# Fitting a nanobody to a sigma-70 region 4 domain protein

A surface that mixes acidic, basic and hydrophobic side chains poses an awkward chemical problem: a binder must cover the nonpolar patches without stranding a charge or meeting it with a like one. The target here, an RNA polymerase sigma-70 region 4 domain-containing protein from *Ligilactobacillus agilis*, presents such a mixture on a largely helical site.

Target sequence: MSKFEENKRFLLGYRKIMDKIERLEEKLKVLTDRYELKAQAYSDEPKGGRPATLEDMVIQKEKLESRIAAYYSKSRAIRDKFEKAAEKMDNQTEARILDYYFFEGMTLEQIADELGYTVRHVSRLYHHGLSVIDL

Starting nanobody: QVQLQESGGGLVQPGGSLRLSCAASGSVDGITHYGWYRQPPGKQREWVATITVANLKLYADSVKGRFAISRDNAKNTVYLQMNDLKPEDTAVYYCNARLKRGRSWGQGTQVTVSS

The two are predicted to dock like this:
Amino acid sequence: MSKFEENKRFLLGYRKIMDKIERLEEKLKVLTDRYELKAQAYSDEPKGGRPATLEDMVIQKEKLESRIAAYYSKSRAIRDKFEKAAEKMDNQTEARILDYYFFEGMTLEQIADELGYTVRHVSRLYHHGLSVIDL
Amino acid sequence: QVQLQESGGGLVQPGGSLRLSCAASGSVDGITHYGWYRQPPGKQREWVATITVANLKLYADSVKGRFAISRDNAKNTVYLQMNDLKPEDTAVYYCNARLKRGRSWGQGTQVTVSS
Repeated sequence: MSKFEENKRFLLGYRKIMDKIERLEEKLKVLTDRYELKAQAYSDEPKGGRPATLEDMVIQKEKLESRIAAYYSKSRAIRDKFEKAAEKMDNQTEARILDYYFFEGMTLEQIADELGYTVRHVSRLYHHGLSVIDL
Repeated sequence: QVQLQESGGGLVQPGGSLRLSCAASGSVDGITHYGWYRQPPGKQREWVATITVANLKLYADSVKGRFAISRDNAKNTVYLQMNDLKPEDTAVYYCNARLKRGRSWGQGTQVTVSS
């Protein structure tokens, strides 16, 4: 596997992790909304300790929060490694293009518009930057 | 596009408190999470706190127990309550909003903790 392909795969790992975080956060929102509705109904007619279903929901919510936090930590590790490597690149425009593409989620067309370049020029800098960055 | 505007920075003595605000405008429906970052003098920008769409709150170890992130969805505003401030908390504080495609940064607000 070429250095270009290895570096691209590593940086795409950030996008994959952020996509997983997003799906897990959608699940957490659904669970949180259900918990609040159920807890409100219980609070309006209190009978003593919390029902077992509310305790199960708290446990599930906490497990999901832990998973999300662990994925955020992994995503920060990838970003930190990129930032250290990008700082050492000879061409800082290439570093900026890689940051925009992998971490800002911009397309090459959007990056070209932002920087005032042609898409073809950005594509060349993107390809060269991935070929030379030391991750 | 999302625009972010920070406010609430200033000069405070050690042990003091400040509350930062970050007002979001524009296409805010697509925001997946907000973050606070800071850049101390002569250092790289570092992560401080994150609040997600599901209201999960995450903090850097250096600020846990002292800082609290929150949001008001009706105002599209995120807050950072900073308590027990220390000289090492001196930095420009930036708000960040992440969308599925892209993210937006505010212009920053200066926080200075000095006796």

Numbering is sequential along each chain and follows no antibody scheme. All structures and binding changes are computed, and none is confirmed by measurement. Each round mutates the best design so far, called the reference, which changes only when a variant surpasses it. Mutations are always in the binder.

## Round 1: G102R

Gly102, in CDR3, makes a backbone hydrogen bond with target Glu104. What G102R is predicted to do is boost binding, and it enters the reference. Arg102 lies against target Met106, binder Arg103 takes over the backbone bond, and binder Arg101 gains a salt bridge to target Asp19. The longer side chain probably helps seat the whole loop.

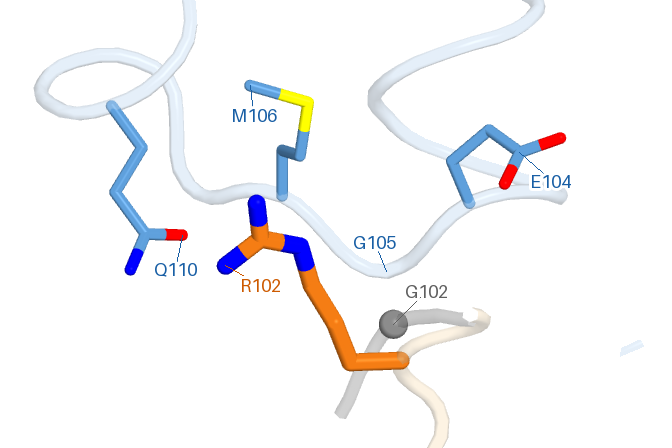
G102R near target Glu104, Gly105, Met106 and Gln110, with the old side chain gray, the new one orange and target residues blue. Here and below, any dashes link polar atoms that lie close in one sampled model; some don't hold up in repeat predictions, and the text doesn't count them.

## Round 2: T32K, L56Y, R98V

Thr32 (CDR1) touches target Glu22, Leu56 (CDR2) touches Glu65 and Ile68, and Arg98 (CDR3) touches Met18. Applied to this binder, the mutations are predicted to be highly detrimental and are dropped. No reliable pose emerges, so the cause cannot be located.

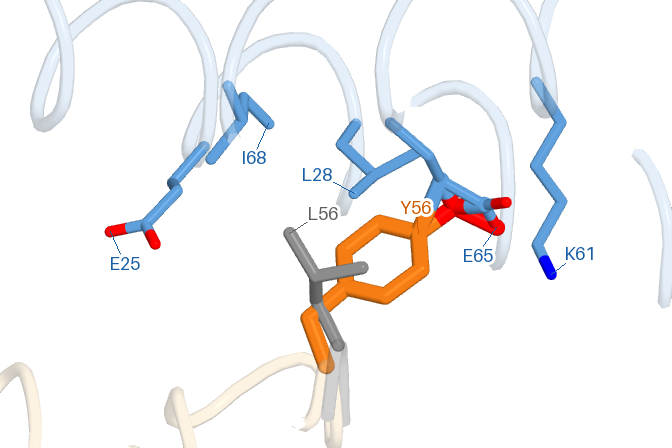
L56Y near target Leu28, Glu65 and Ile68.

## Round 3: R102F

Arg102 rests against target Met106. In the presence of R102F, modelled binding appears diminished, so arginine stays. Phe102 contacts target Gly105 instead, and binder Thr52 loses its hydrogen bond to target Glu25. A rigid ring may follow this target loop less well than a flexible chain.

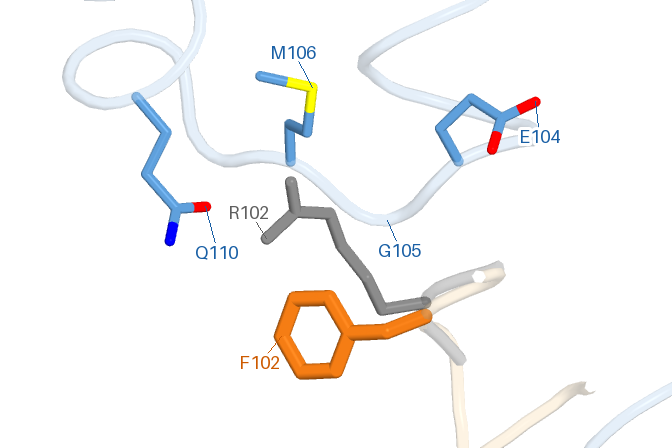
R102F near target Gly105 and Met106.

## Round 4: A54S, L56Y, R101Y

Ala54 (CDR2) touches target Leu28, Leu56 touches Glu65 and Ile68, and Arg101 pairs with Asp19 while lying near Arg15. These mutations sharply reduce predicted binding and are discarded. No dependable pose is available to explain why.

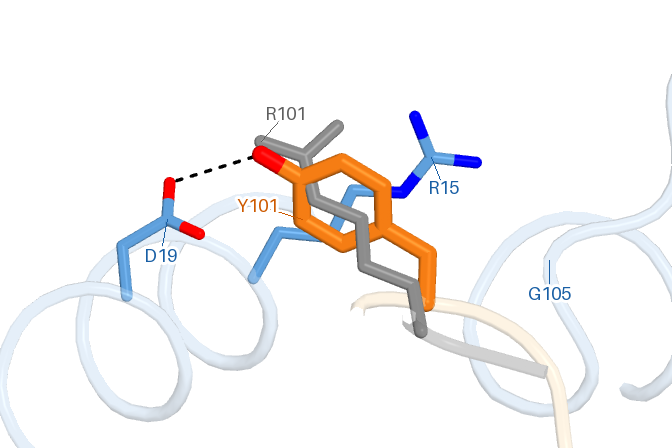
R101Y near target Arg15, Asp19 and Gly105.

## Round 5: T32S, Y34T, R103Q

Thr32 touches target Glu22, while Tyr34 (CDR1) has no steady contact. Arg103 forms a salt bridge with target Glu104 but sits close to Arg79. The set is predicted to be beneficial and joins the reference.

Gln103 keeps the backbone bond to target Glu104 and hydrogen-bonds to Tyr14, Arg79 and the Phe103 backbone. Neither Ser32 nor Thr34 holds a steady contact. Replacing charge repulsion with a neutral amide plausibly helps, although no mutation is isolated.

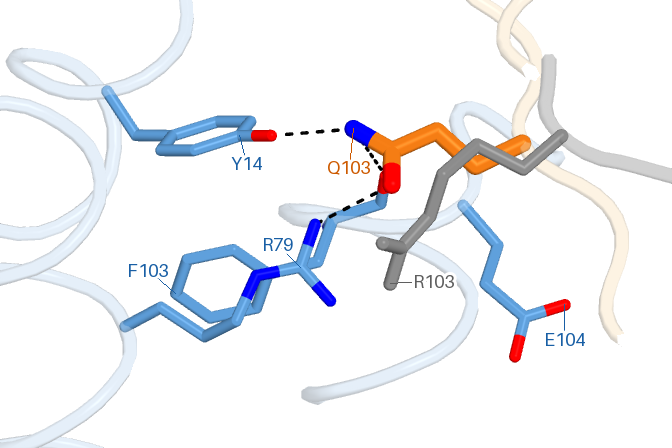
R103Q near target Tyr14, Arg79, Phe103 and Glu104.

## Round 6: L58F

Leu58, in CDR2, lies against target Ala69 and Tyr72. With L58F, computed binding appears weaker, and the reference stands. The ring touches the same residues, but hydrogen bonds to target Tyr14, Glu25 and Glu87 disappear elsewhere. In this background, the extra bulk may shift the binder.

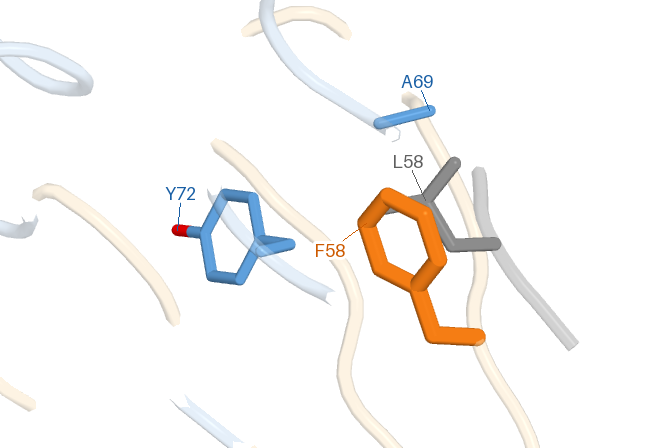
L58F near target Ala69 and Tyr72.

## Round 7: T34M, L58F, R101H

Thr34 has no lasting contact, Leu58 meets target Ala69 and Tyr72, and Arg101 pairs with Asp19. The predicted effect is a steep reduction in binding, and nothing is retained. The complex is too uncertain to interpret.

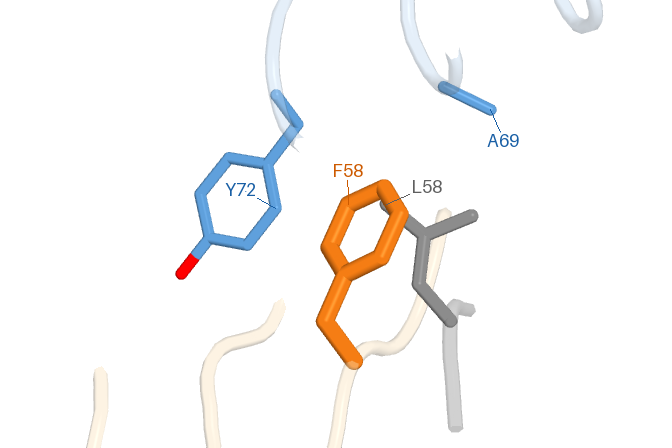
L58F beside target Ala69 and Tyr72.

## Round 8: H33M, R101H, Q103R

His33 (CDR1) hydrogen-bonds to target Tyr72, Arg101 pairs with Asp19, and Gln103 bonds to Tyr14, Arg79, Phe103 and Glu104. Together, the mutations are predicted to be strongly detrimental and are rejected.

Met33 touches target Met18 and Tyr72, and His101 offers Asp19 a hydrogen bond in place of the salt bridge. Arg103 regains its salt bridge to target Glu104 but again approaches Arg79. Poorer charge matching in CDR3 is a likely cost.

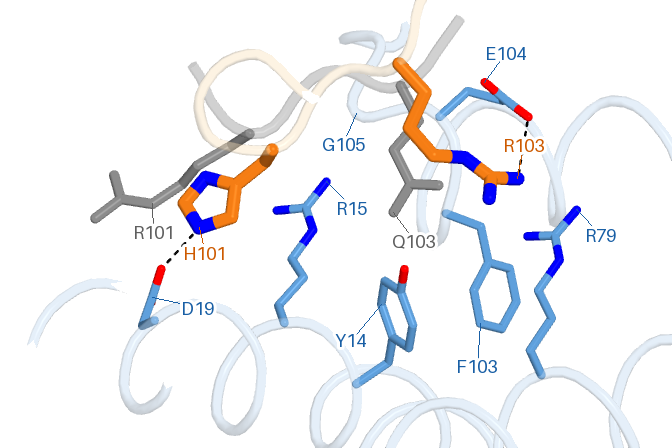
Q103R and R101H near target Asp19, Arg79 and Glu104.

## Round 9: H33T, L99S, R101Y

His33 bonds to target Tyr72, Leu99 (CDR3) has no stable partner, and Arg101 pairs with Asp19. With these mutations, modelled binding appears diminished, leaving the reference unchanged.

Thr33 touches target Tyr72 without the hydrogen bond, and Ser99 still has no partner. Tyr101 lies against target Arg15 and hydrogen-bonds to Asp19, whose salt bridge passes to binder Lys100. This rearrangement apparently falls short of compensating.

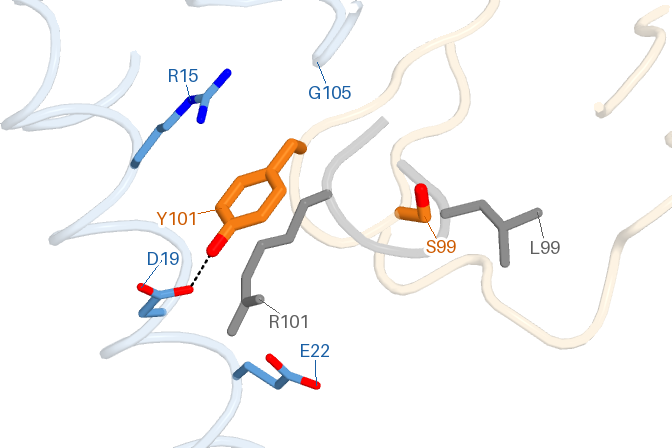
R101Y and L99S near target Arg15, Asp19 and Glu22.

## Round 10: T52V, L58Y, Q103D

Thr52 (CDR2) hydrogen-bonds to target Glu25, Leu58 meets Ala69 and Tyr72, and Gln103 bonds to Tyr14, Arg79, Phe103 and Glu104. The combination greatly reduces predicted binding and is set aside. No credible pose results, though valine lacks the hydroxyl for target Glu25, and aspartate could repel Glu104.

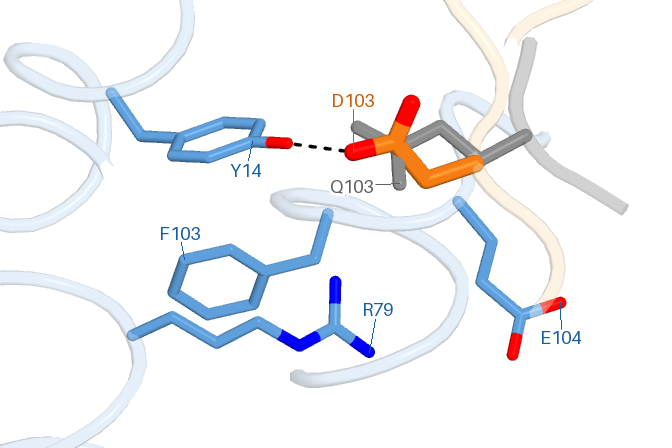
Q103D near target Tyr14, Arg79, Phe103 and Glu104.

## Round 11: H33M, V53K, L58F

His33 bonds to target Tyr72, Val53 (CDR2) touches Glu25, and Leu58 meets Ala69 and Tyr72. Applied here, the mutations are predicted to be beneficial, and all pass into the reference.

Met33 spans target Met18, Ile21 and Tyr72, Lys53 bonds to Glu25 through its backbone, and Phe58 keeps leucine's partners. Binder Trp47 and Thr50 now engage target Tyr72, and binder Arg45 pairs with Glu104. Fuller burial of the hydrophobic patch may be responsible. Since L58F alone is unfavorable earlier, its effect may depend on context, or the other mutations may outweigh it.

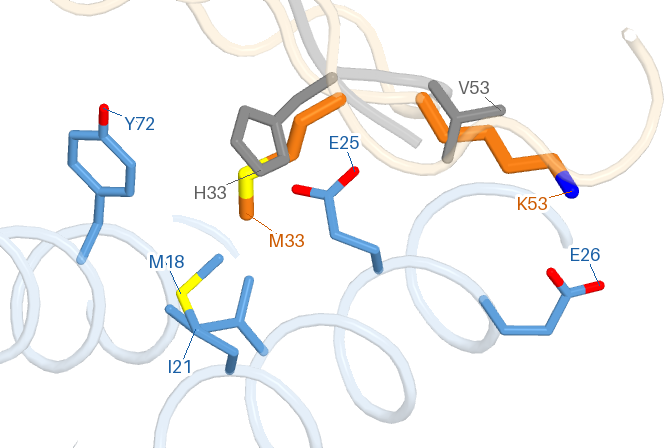
H33M and V53K near target Met18, Ile21, Glu25 and Tyr72.

## Round 12: K53E, L56Y, R102L

Lys53 bonds to target Glu25, Leu56 touches Leu28, Glu65 and Ile68, and Arg102 rests on Gly105 and Met106. In this variant, computed binding appears greatly diminished, so the reference holds. As in every L56Y variant so far, no trustworthy pose forms. Crowding by tyrosine, or repulsion between binder Glu53 and target Glu25, could contribute.

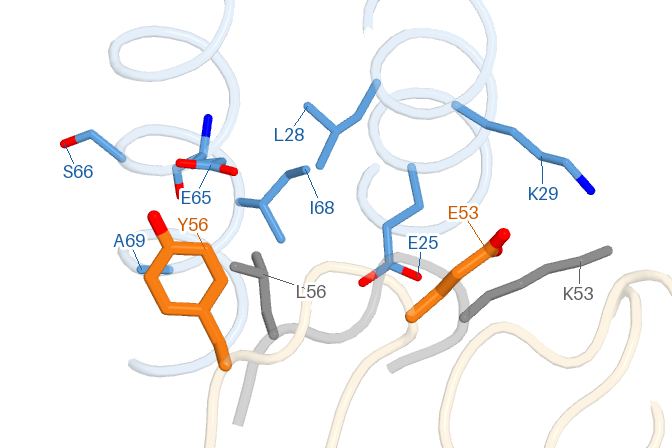
L56Y and K53E near target Glu25, Leu28, Glu65 and Ile68.

## Round 13: S32R, F58L, R101Y

Ser32 now hydrogen-bonds to target Glu22, Phe58 meets Ala69 and Tyr72, and Arg101 pairs with Asp19. What these mutations do, in the model, is cut binding sharply, and none is kept.

Arg32 gains a salt bridge to target Glu22, and Leu58 keeps the same neighbors. Tyr101, however, leaves target Asp19 for a backbone bond with Gly105, while binder Arg45 and Gln103 lose bonds to Glu104. These losses seem to outweigh the new charge pair.

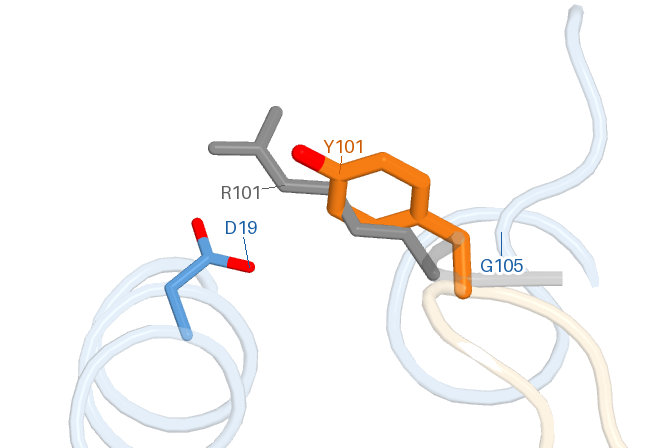
R101Y near target Asp19 and Gly105.

## Round 14: K53V, R101Y, Q103R

Lys53 bonds to target Glu25, Arg101 to Asp19, and Gln103 to the backbone of Phe103 and Glu104. The set is predicted to be detrimental and is not adopted. Val53 only grazes target Glu25, Tyr101 brushes Glu104 and Gly105, and Arg103 touches Glu104 without bonding. The missing polar anchors probably explain the decline.

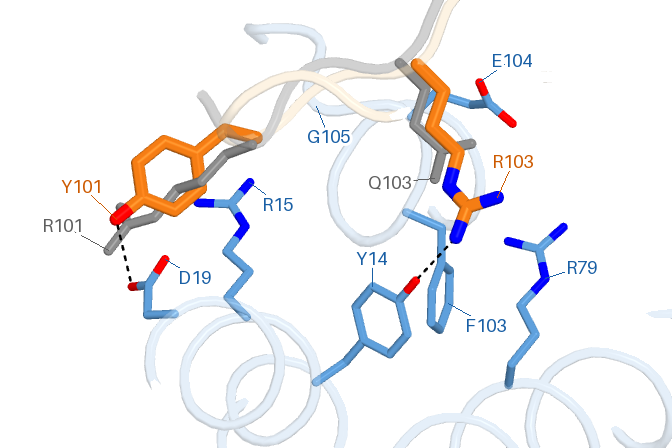
Q103R and R101Y near target Asp19, Arg79, Phe103 and Glu104.

## Round 15: M33H, K53V, R101Y

Met33 covers target Met18, Ile21 and Tyr72, Lys53 bonds to Glu25, and Arg101 pairs with Asp19. With these replaced, modelled binding appears much weaker, and the reference remains. The pose is too doubtful to apportion the loss.

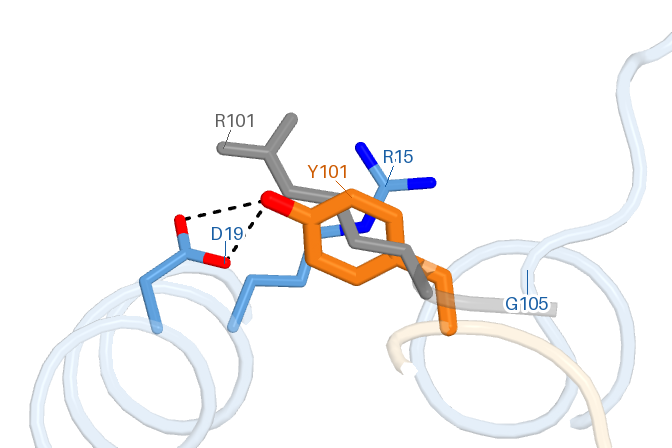
R101Y beside target Arg15, Asp19 and Gly105.

## Round 16: S32D

Ser32 donates a hydrogen bond to target Glu22. S32D reduces predicted binding, so serine stays. Asp32 sets one carboxylate beside another, and binder Arg45 and Gln103 lose bonds to target Glu104. Charge repulsion is the simplest reading.

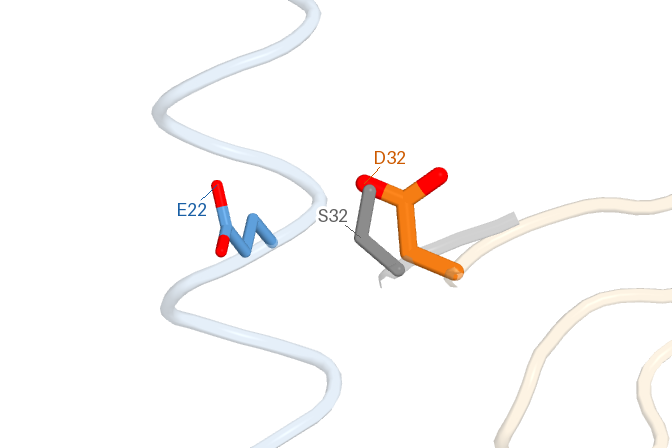
S32D near target Glu22.

## Round 17: T52Y, K53R, L56E

Thr52 and Lys53 bond to target Glu25, while Leu56 touches Leu28, Glu65 and Ile68. These mutations are predicted to be severely detrimental and are not carried forward.

Tyr52 reaches target Ile68, Tyr72 and the Ala69 backbone but forfeits the hydrogen bond to Glu25, which now pairs with binder Arg53. Glu56 abandons leucine's partners for target Ala69. An acid probably suits that hydrophobic, glutamate-edged patch poorly.

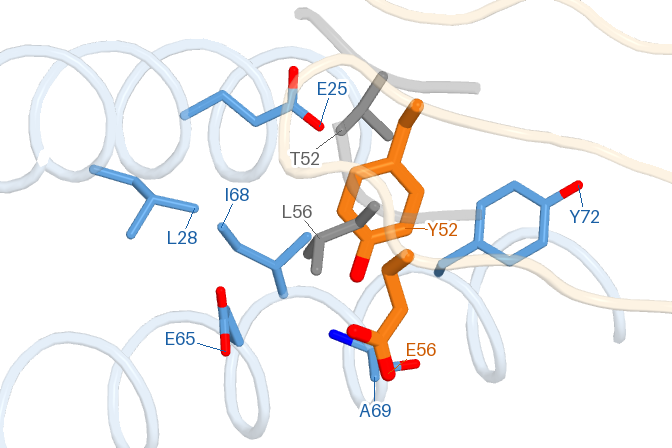
L56E and T52Y near target Glu25, Leu28, Ile68 and Ala69.

## The resulting design

The best design is that of round 11, carrying T32S, H33M, Y34T, V53K, L58F, G102R and R103Q. It is predicted to bind far better than the starting nanobody, with moderate confidence in the modelled interface.

Final sequence: QVQLQESGGGLVQPGGSLRLSCAASGSVDGISMTGWYRQPPGKQREWVATITKANLKFYADSVKGRFAISRDNAKNTVYLQMNDLKPEDTAVYYCNARLKRRQSWGQGTQVTVSS

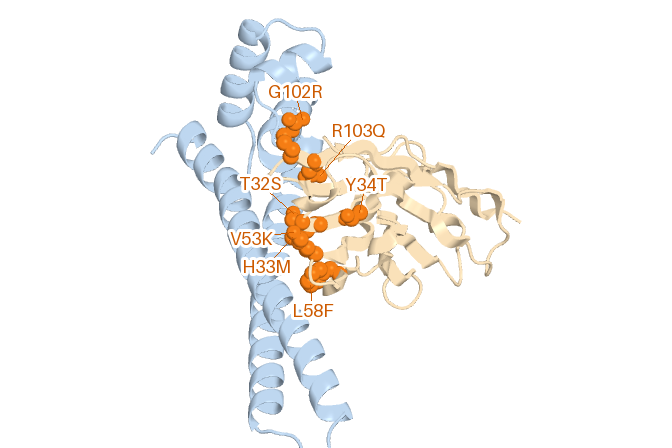
The final complex, with the target pale blue, the binder pale orange and side chains that differ from the start as orange spheres.

## What the target asks of a binder

The predictions favor hydrophobic cover of the helices: binder Met33, Trp47 and Phe58 around target Tyr72, and Leu56 against Leu28 and Ile68. Small hydroxyl side chains suit the nearby acids, with binder Ser32 at target Glu22 and Thr52 at Glu25, which the backbone of binder Lys53 also engages.

In CDR3, they favor Arg101 opposite target Asp19, Arg102 along Gly105 and Met106, and neutral Gln103 between the opposing charges of Arg79 and Glu104. Framework Arg45 supplies the salt bridge to target Glu104.

Single mutations argue against aspartate at binder position 32 and phenylalanine at 102. Replacing Leu56 or Arg101, or returning a charge to position 103, accompanies a predicted loss every time, though always alongside other mutations. A new salt bridge is no guarantee of improvement when existing contacts are lost in making it.